Q: The target is a SPOR domain-containing protein from Pseudomonadota.

Target sequence: MWFVFEAEYQIENGRANWNKPVPETMVWHGPFATEAQAENVVRARMWAKIDIYAHKARAVDLTVRD

Starting minibinder: SEEEELRKLLKEVMKAARRAFKEYLKDFKPEDIDKAADIIIAKDGDLAKALMEELKKDPKNATATTGLATLAFTAMLEVLEQQ

Predicted complex (target, then binder):
């Protein structure tokens, strides 16, 4: 079960700290049946937020073992 | 007990979160799991239980899956921040 997770991150010394997401900016998209579908959304989200360089979107597989 | 069941589920969710967010959680160690579970239970225990019940009804519930993943990820980051 594929999802896209996106967030903005805190900026320290002009660089994003990828360990400190801003909680109110965390967004999930999905579910998607395939990684390819999720990656298409990643590209769309990265383009939509291109002016925010402390932003990242990622395709993630959240299959929890039953 | 219900708490033991919840802790087992949270451990599985944290394993999934560690795989999904590997570059953010590379320093998170297996011995840190109980610390992160304690944070989740103390701050959001009732929510975590409700999401667990939704997964019992529907193992593919997207809201319950992403809700638990968010709780796990944020708690794991808090453990790392304390170190």
């Amino acid at each position: 079960m594929w999802f896209v997770f996106e967030a903005e991150y805190q900026i320290e010394n002009g660089r994003a700290n990828w360990n400190k997401p801003v909680p109110e900016t965390m967004v999930w998209h999905g579910p998607f049946a395939t990684e390819a579908q999720a990656e298409n959304v990643v590209r769309a989200r990265m383009w939509a937020k291109i002016d925010i360089y402390a932003h990242k979107a990622r395709a993630v597989d959240l299959t929890v073992r039953d | 007990s219900e708490e033991e069941e919840l802790r087992k589920l949270l451990k599985e969710v944290m394993k999934a979160a560690r795989r999904a967010f590997k570059e953010y959680l590379k320093d998170f160690k297996p011995e840190d799991i109980d610390k992160a579970a304690d944070i989740i239970i103390a701050k959001d225990g009732d929510l975590a239980k409700a999401l667990m019940e939704e997964l019992k009804k529907d193992p593919k519930n997207a809201t319950a899956t992403t809700g638990l993943a968010t709780l796990a990820f944020t708690a794991m980051l808090e453990v790392l921040e304390q170190q």

A: The structures and outcomes here are all computed predictions, with no binding measurements behind them.

Q: With the starting binder as the template, what do the mutations Y24L and T70I do together?

A: Computed binding goes down. In the template, Y24 lies in a loop against the target's W18 and R58, while T70 in helix 3 hydrogen-bonds to the target's W28. Isoleucine cannot make that bond, but the candidate has no reliable bound structure, and neither mutation can be singled out.

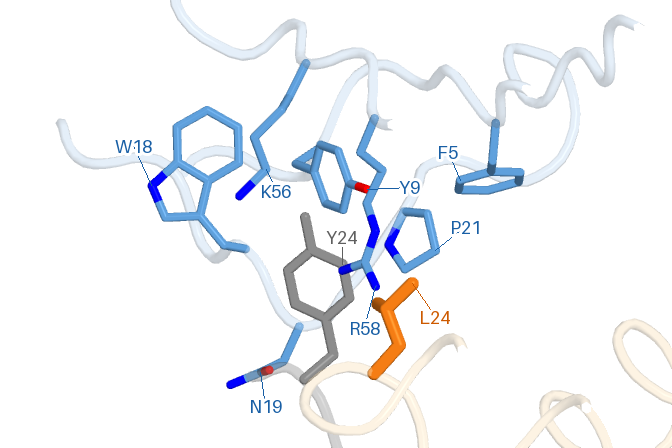
Y24L, with the old side chain in gray, the new one in orange, and target residues including W18 and R58 in blue. Each close-up shows one of several predicted models, with close polar atoms joined by dashes; the text counts only contacts that most of the models share.

Q: What about A62L, in helix 3?

A: It is inferior by the score. The binder's small A62 sits against the target's F3 and P31. Leucine may be too bulky for that spot, though the predicted placement is too uncertain to show it.

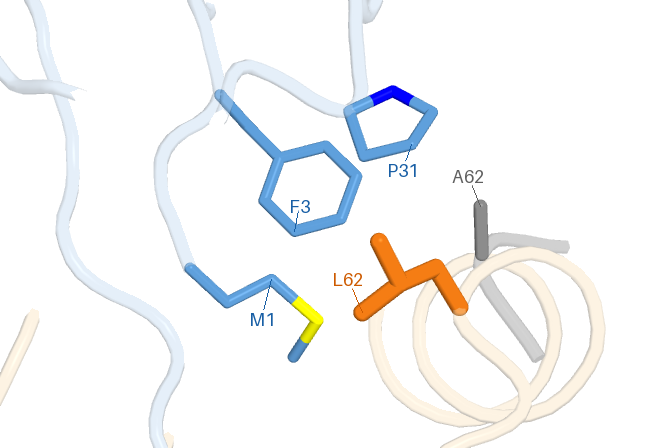
A62L beside the target's M1, F3 and P31.

Q: And Y24L on its own?

A: That is a predicted gain, and this candidate becomes the template. Leucine keeps the contacts with the target's W18 and R58 and adds Y9, although the binder's E23 loses its salt bridge to R58. A compact hydrophobic side chain seems to fit better here. The result also points to T70I as the likely problem in the earlier pair.

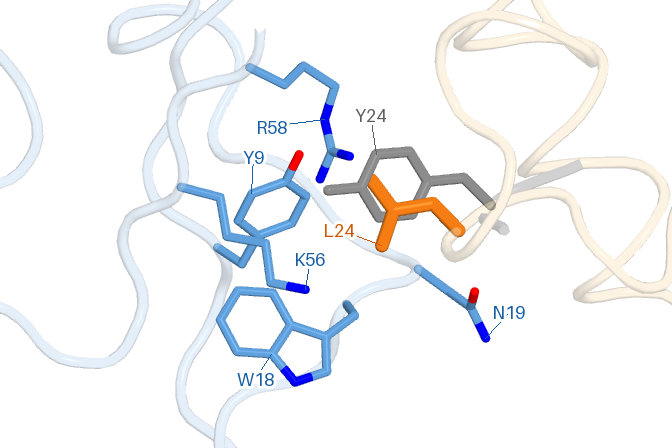
Y24L among the target's Y9, W18, N19 and R58.

Q: How does T65I fare?

A: Computed binding is about the same, so the template stays. Either side chain at this helix 3 position rests on the target's M1 and L62. The binder's K60 also settles against M1, with no evident benefit.

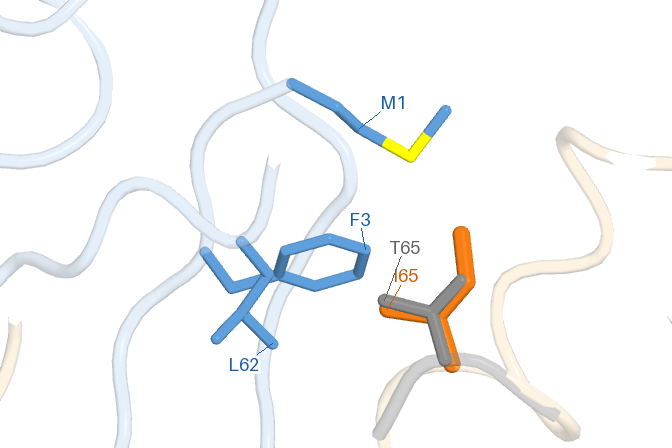
T65I with the target's M1, F3 and L62.

Q: What if K60V and E81L replace two charges with hydrophobic groups?

A: The calculation disfavors the pair. E81 in helix 3 forms a salt bridge with the target's K20, whereas leucine finds no lasting partner. Loop position 60 only grazes the target's M1 either way. Elsewhere, binder R19 gains a hydrogen bond to the backbone of target T63, and binder L77 leaves target N19. The lost salt bridge is a plausible cause, but it is not isolated.

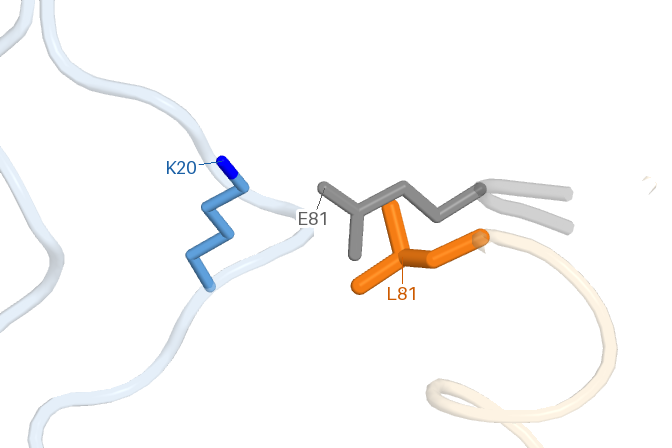
E81L near the target's K20.

Q: What happens with V13A and F21Y?

A: There is a large predicted loss. In the template, V13 in helix 1 touches the target's V64, and the loop residue F21 nestles against its F5, W28 and R58. The candidate cannot be placed with confidence. Shortening valine could remove useful packing, and tyrosine's hydroxyl could be awkward among aromatic rings.

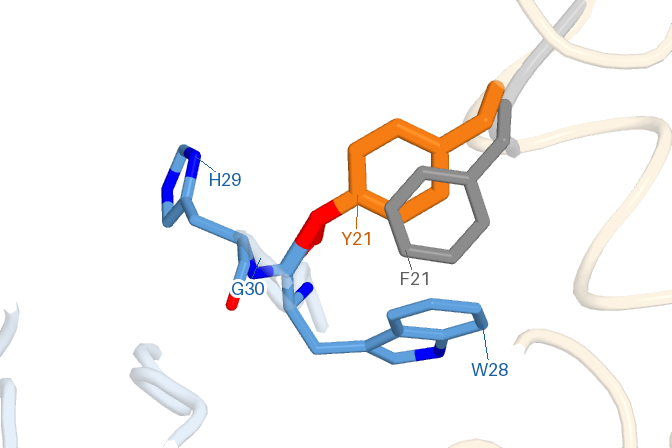
F21Y near the target's W28, H29 and G30, with the old binder laid onto the new pose.

Q: And F21I alone?

A: It is expected to be a weaker binder, again without a dependable bound structure. Isoleucine is still hydrophobic, so the target's F5, W28 and R58 probably prefer the size and flat shape of phenylalanine.

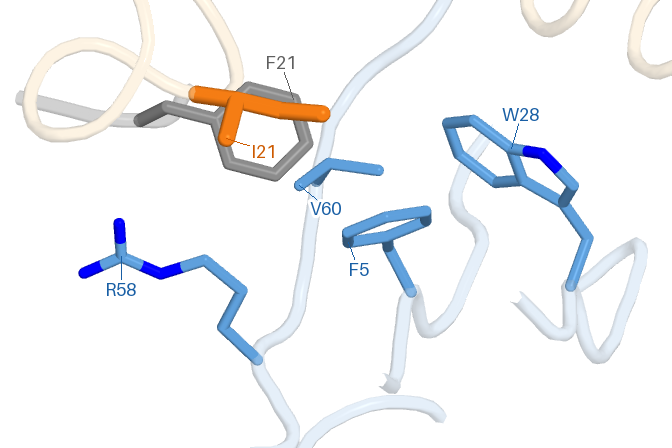
F21I with the target's F5, W28, R58 and V60.

Q: What comes of combining E12K and F73L?

A: Computed binding goes up, and both mutations enter the template. E12 in helix 1 only brushes the target's V64 and R65, whereas lysine lies against V64 and forms a salt bridge with D66. In helix 3, L73 keeps phenylalanine's contact with target F5. Binder R19 gains a hydrogen bond to the backbone of target T63, and binder L24 shifts from target W18 to N19, which binder L77 leaves. The charge reversal plausibly suits D66, but either mutation could be responsible.

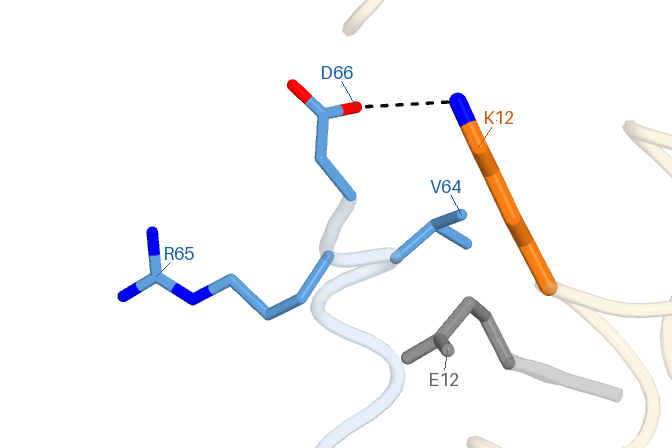
E12K beside the target's V64, R65 and D66.

Q: Does A17V change anything?

A: The candidate is level with the template by the score and is not kept. Neither residue at this helix 1 position makes a consistent contact with the target, which may explain the indifference.

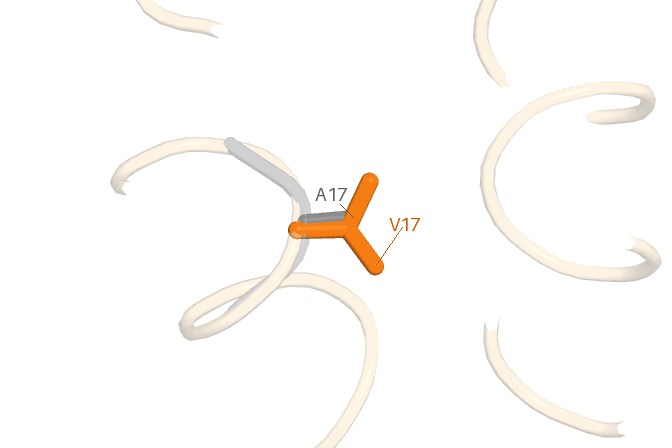
A17V, with no target residue close enough to be drawn.

Q: How about L55Y together with T65I?

A: This candidate is superior by the score and becomes the template. L55 in helix 2 has no stable target contact, and tyrosine just reaches the target's V64. I65 retains the target's M1 and L62 and adds F3. Binder V13 replaces binder K12 against V64, and binder K60 meets M1. T65I alone is neutral on an earlier template, so tyrosine or the combination may matter, but the contacts do not settle it.

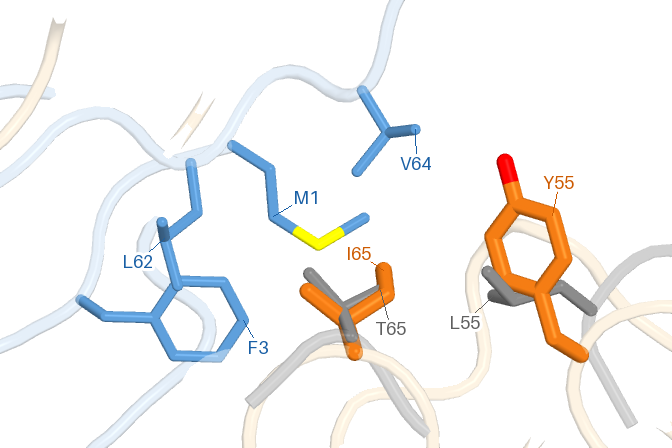
T65I and L55Y with the target's M1, F3, L62 and V64.

Q: What does T74V do?

A: The calculation favors it, and it is carried forward. T74 in helix 3 hardly reaches the target's M26, while valine sits firmly against it. Swapping a hydroxyl for a methyl group keeps the shape and probably suits the nonpolar methionine. Binder L73 now meets M26 too, and the backbone of binder A20 gains a hydrogen bond to target R58.

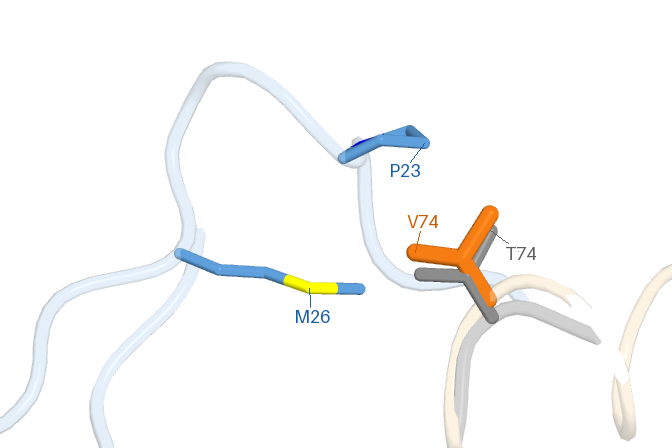
T74V beside the target's P23 and M26.

Q: And K15R, in helix 1?

A: Computed binding is essentially unchanged, and the template keeps lysine. The mutation preserves the positive charge, and neither side chain engages the target steadily.

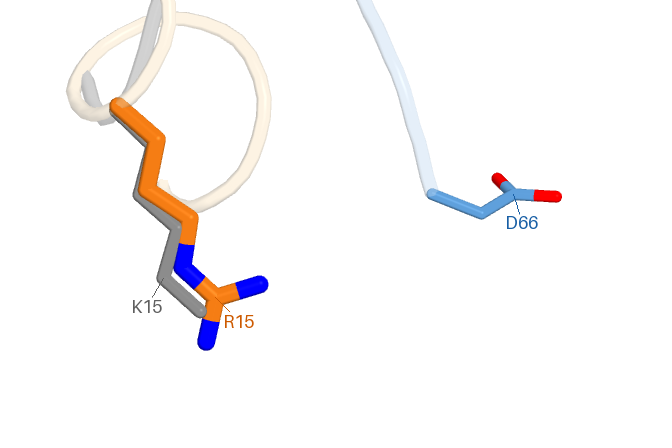
K15R with the target's D66.

Q: What is the effect of K12E with I65M?

A: It is a predicted loss. Binder K12 rests against target D66, while glutamate only skims V64, R65 and D66, perhaps repelled by the aspartate. M65 touches the same target residues as isoleucine, M1 and L62, and binder R19 loses contact with target R65. This fits a preference for positive charge at position 12, although methionine may share the blame.

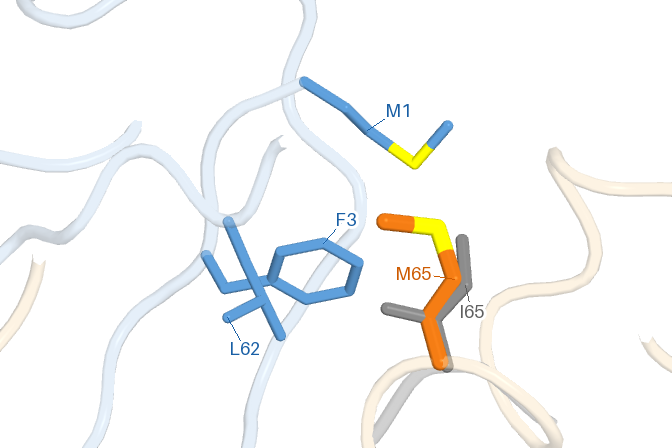
I65M among the target's M1, F3 and L62.

Q: How does L24E compare with the template?

A: It is inferior by the score. Binder L24 now lies against the target's N19 and P21. Glutamate keeps N19 and gains a salt bridge to target R58, but gives up P21. An ion pair apparently does not make up for leucine's nonpolar packing.

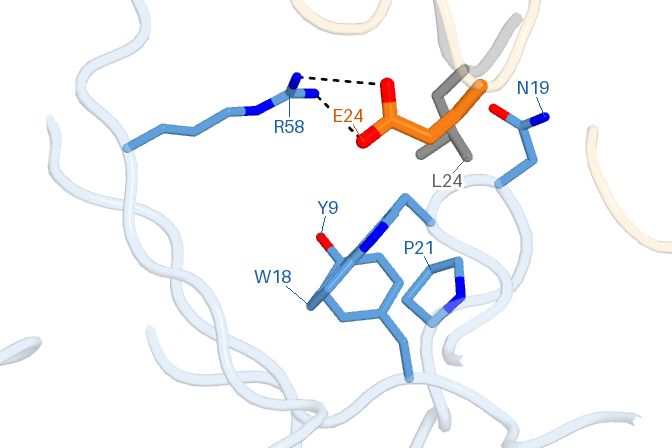
L24E near the target's W18, N19, P21 and R58.

Q: What about T66A and A69D, both in helix 3?

A: Computed binding goes down sharply. T66 touches the target's F3 and W28, and alanine keeps only W28. D69 stays against the target's W28 and L62, putting a charge where alanine offers a methyl group. The binder's V13 and A16 also leave target V64 as its K12 moves in. A charge on this hydrophobic patch is probably costly, but its effect cannot be separated from the lost F3 contact.

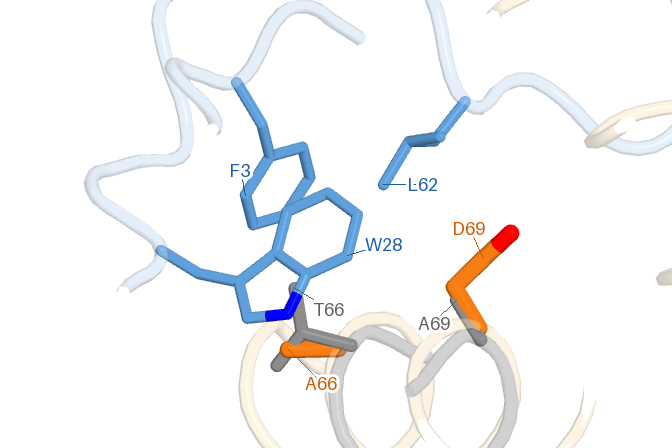
A69D and T66A with the target's F3, W28 and L62.

Q: And F21E?

A: That candidate is expected to be a far weaker binder. Binder F21 contacts the target's F5, W28, R58 and V60, and glutamate trades all that packing for a salt bridge with R58. Together with the isoleucine and tyrosine candidates, this suggests the site wants a wholly nonpolar aromatic ring.

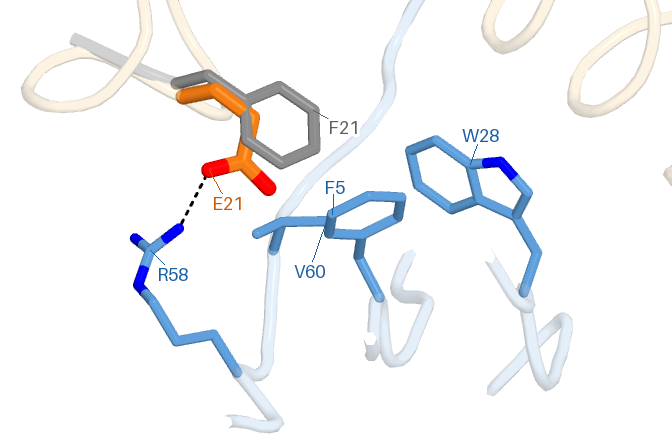
F21E among the target's F5, W28, R58 and V60.

Q: What do A16D and A20S do in helix 1?

A: They are strongly disfavored by the calculation. Position 16 still touches target V64, now with a charged side chain. The backbone hydrogen bond from A20 to target R58 gives way to a bond from serine to the backbone of target D61. Binder V13 loses V64, and binder R19 loses its bond to target T63. The more polar pair may disturb how the helix sits, though neither mutation is isolated.

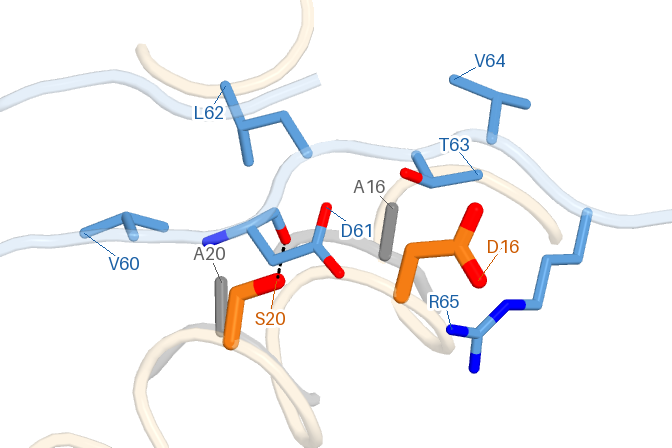
A20S and A16D along the target's V60, D61, T63 and V64.

Q: How does V13A fare with E23K?

A: Computed binding goes down. Alanine loses valine's contact with target V64. The loop residue E23 lightly touches target N19, and lysine has no regular partner. The binder's A16 and R19 also part from the target's V64 and R65, respectively. Looser packing along helix 1 is a reasonable explanation, but the charge reversal could contribute.

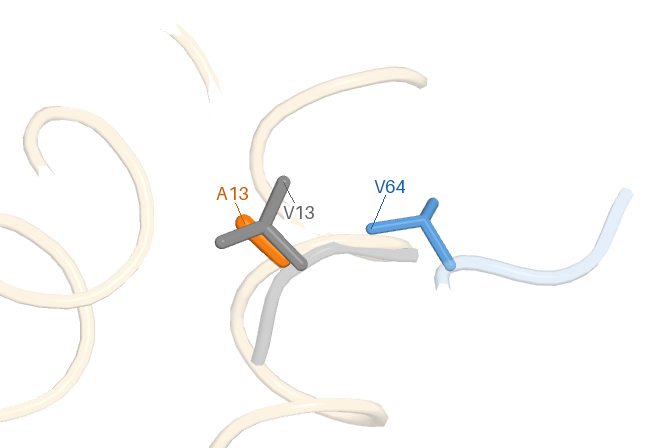
V13A beside the target's V64.

Q: And A16W with A62I?

A: The predicted loss is large. Both bigger residues keep their target partners, V64 for position 16 and F3 and P31 for position 62. However, the binder's V13, R19 and A20 lose their respective contacts with target V64, R65 and R58, while its L24, T70 and L77 pick up target R58, M26 and N19. Extra bulk at one or both sites seems to shift the whole binder.

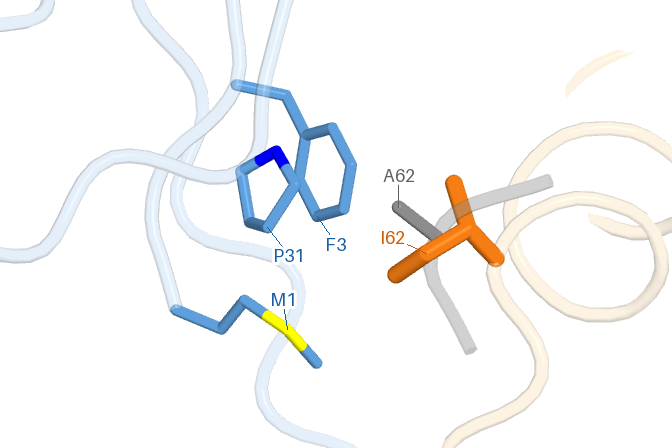
A62I with the target's M1, F3 and P31.

Q: Which candidate is the best overall?

A: It is the template carrying E12K, Y24L, L55Y, T65I, F73L and T74V. It is far superior to the start by the score, and its interface is predicted with confidence.

Final sequence: SEEEELRKLLKKVMKAARRAFKELLKDFKPEDIDKAADIIIAKDGDLAKALMEEYKKDPKNATAITGLATLALVAMLEVLEQQ

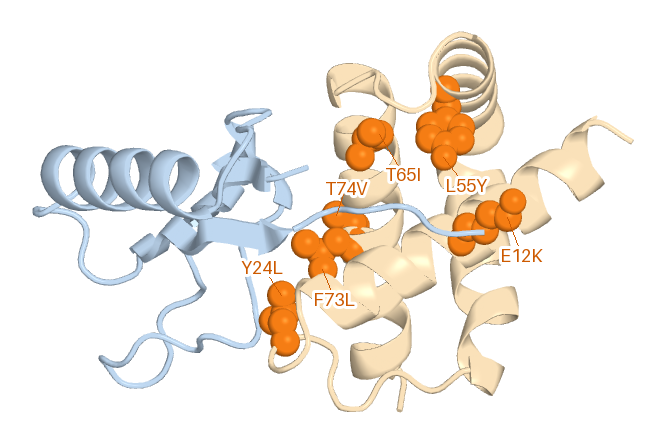
The whole final complex, with the target in pale blue, the binder in pale orange and the side chains that differ from the start as orange spheres.

Q: What does this target want from a binder?

A: The predictions favor a closely fitted, mostly nonpolar surface. Binder position 21 does best as phenylalanine, against the target's F5, W28, R58 and V60. Single mutations support leucine at binder position 24, which ends up by target N19 and P21, and valine at 74, against target M26.

Along helix 3, the favored binder keeps a small A62 against target F3 and P31, and T66, A69 and the hydrogen-bonding T70 around target W28. Its I65 and L73 add hydrophobic contact, though their individual benefit is unproven. In helix 1, V13 and A16 cover target V64, while R19 and the backbone of A20 supply hydrogen bonds. Lysine at 12, near target D66, and glutamate at 81 also appear preferred, on evidence from paired mutations only.

The calculation disfavors candidates that replace F21, shorten V13, remove the hydroxyl of T70, enlarge the interface alanines or put acidic groups against nonpolar patches. At binder positions 21 and 24, even a new salt bridge is predicted to be a poor trade for hydrophobic packing.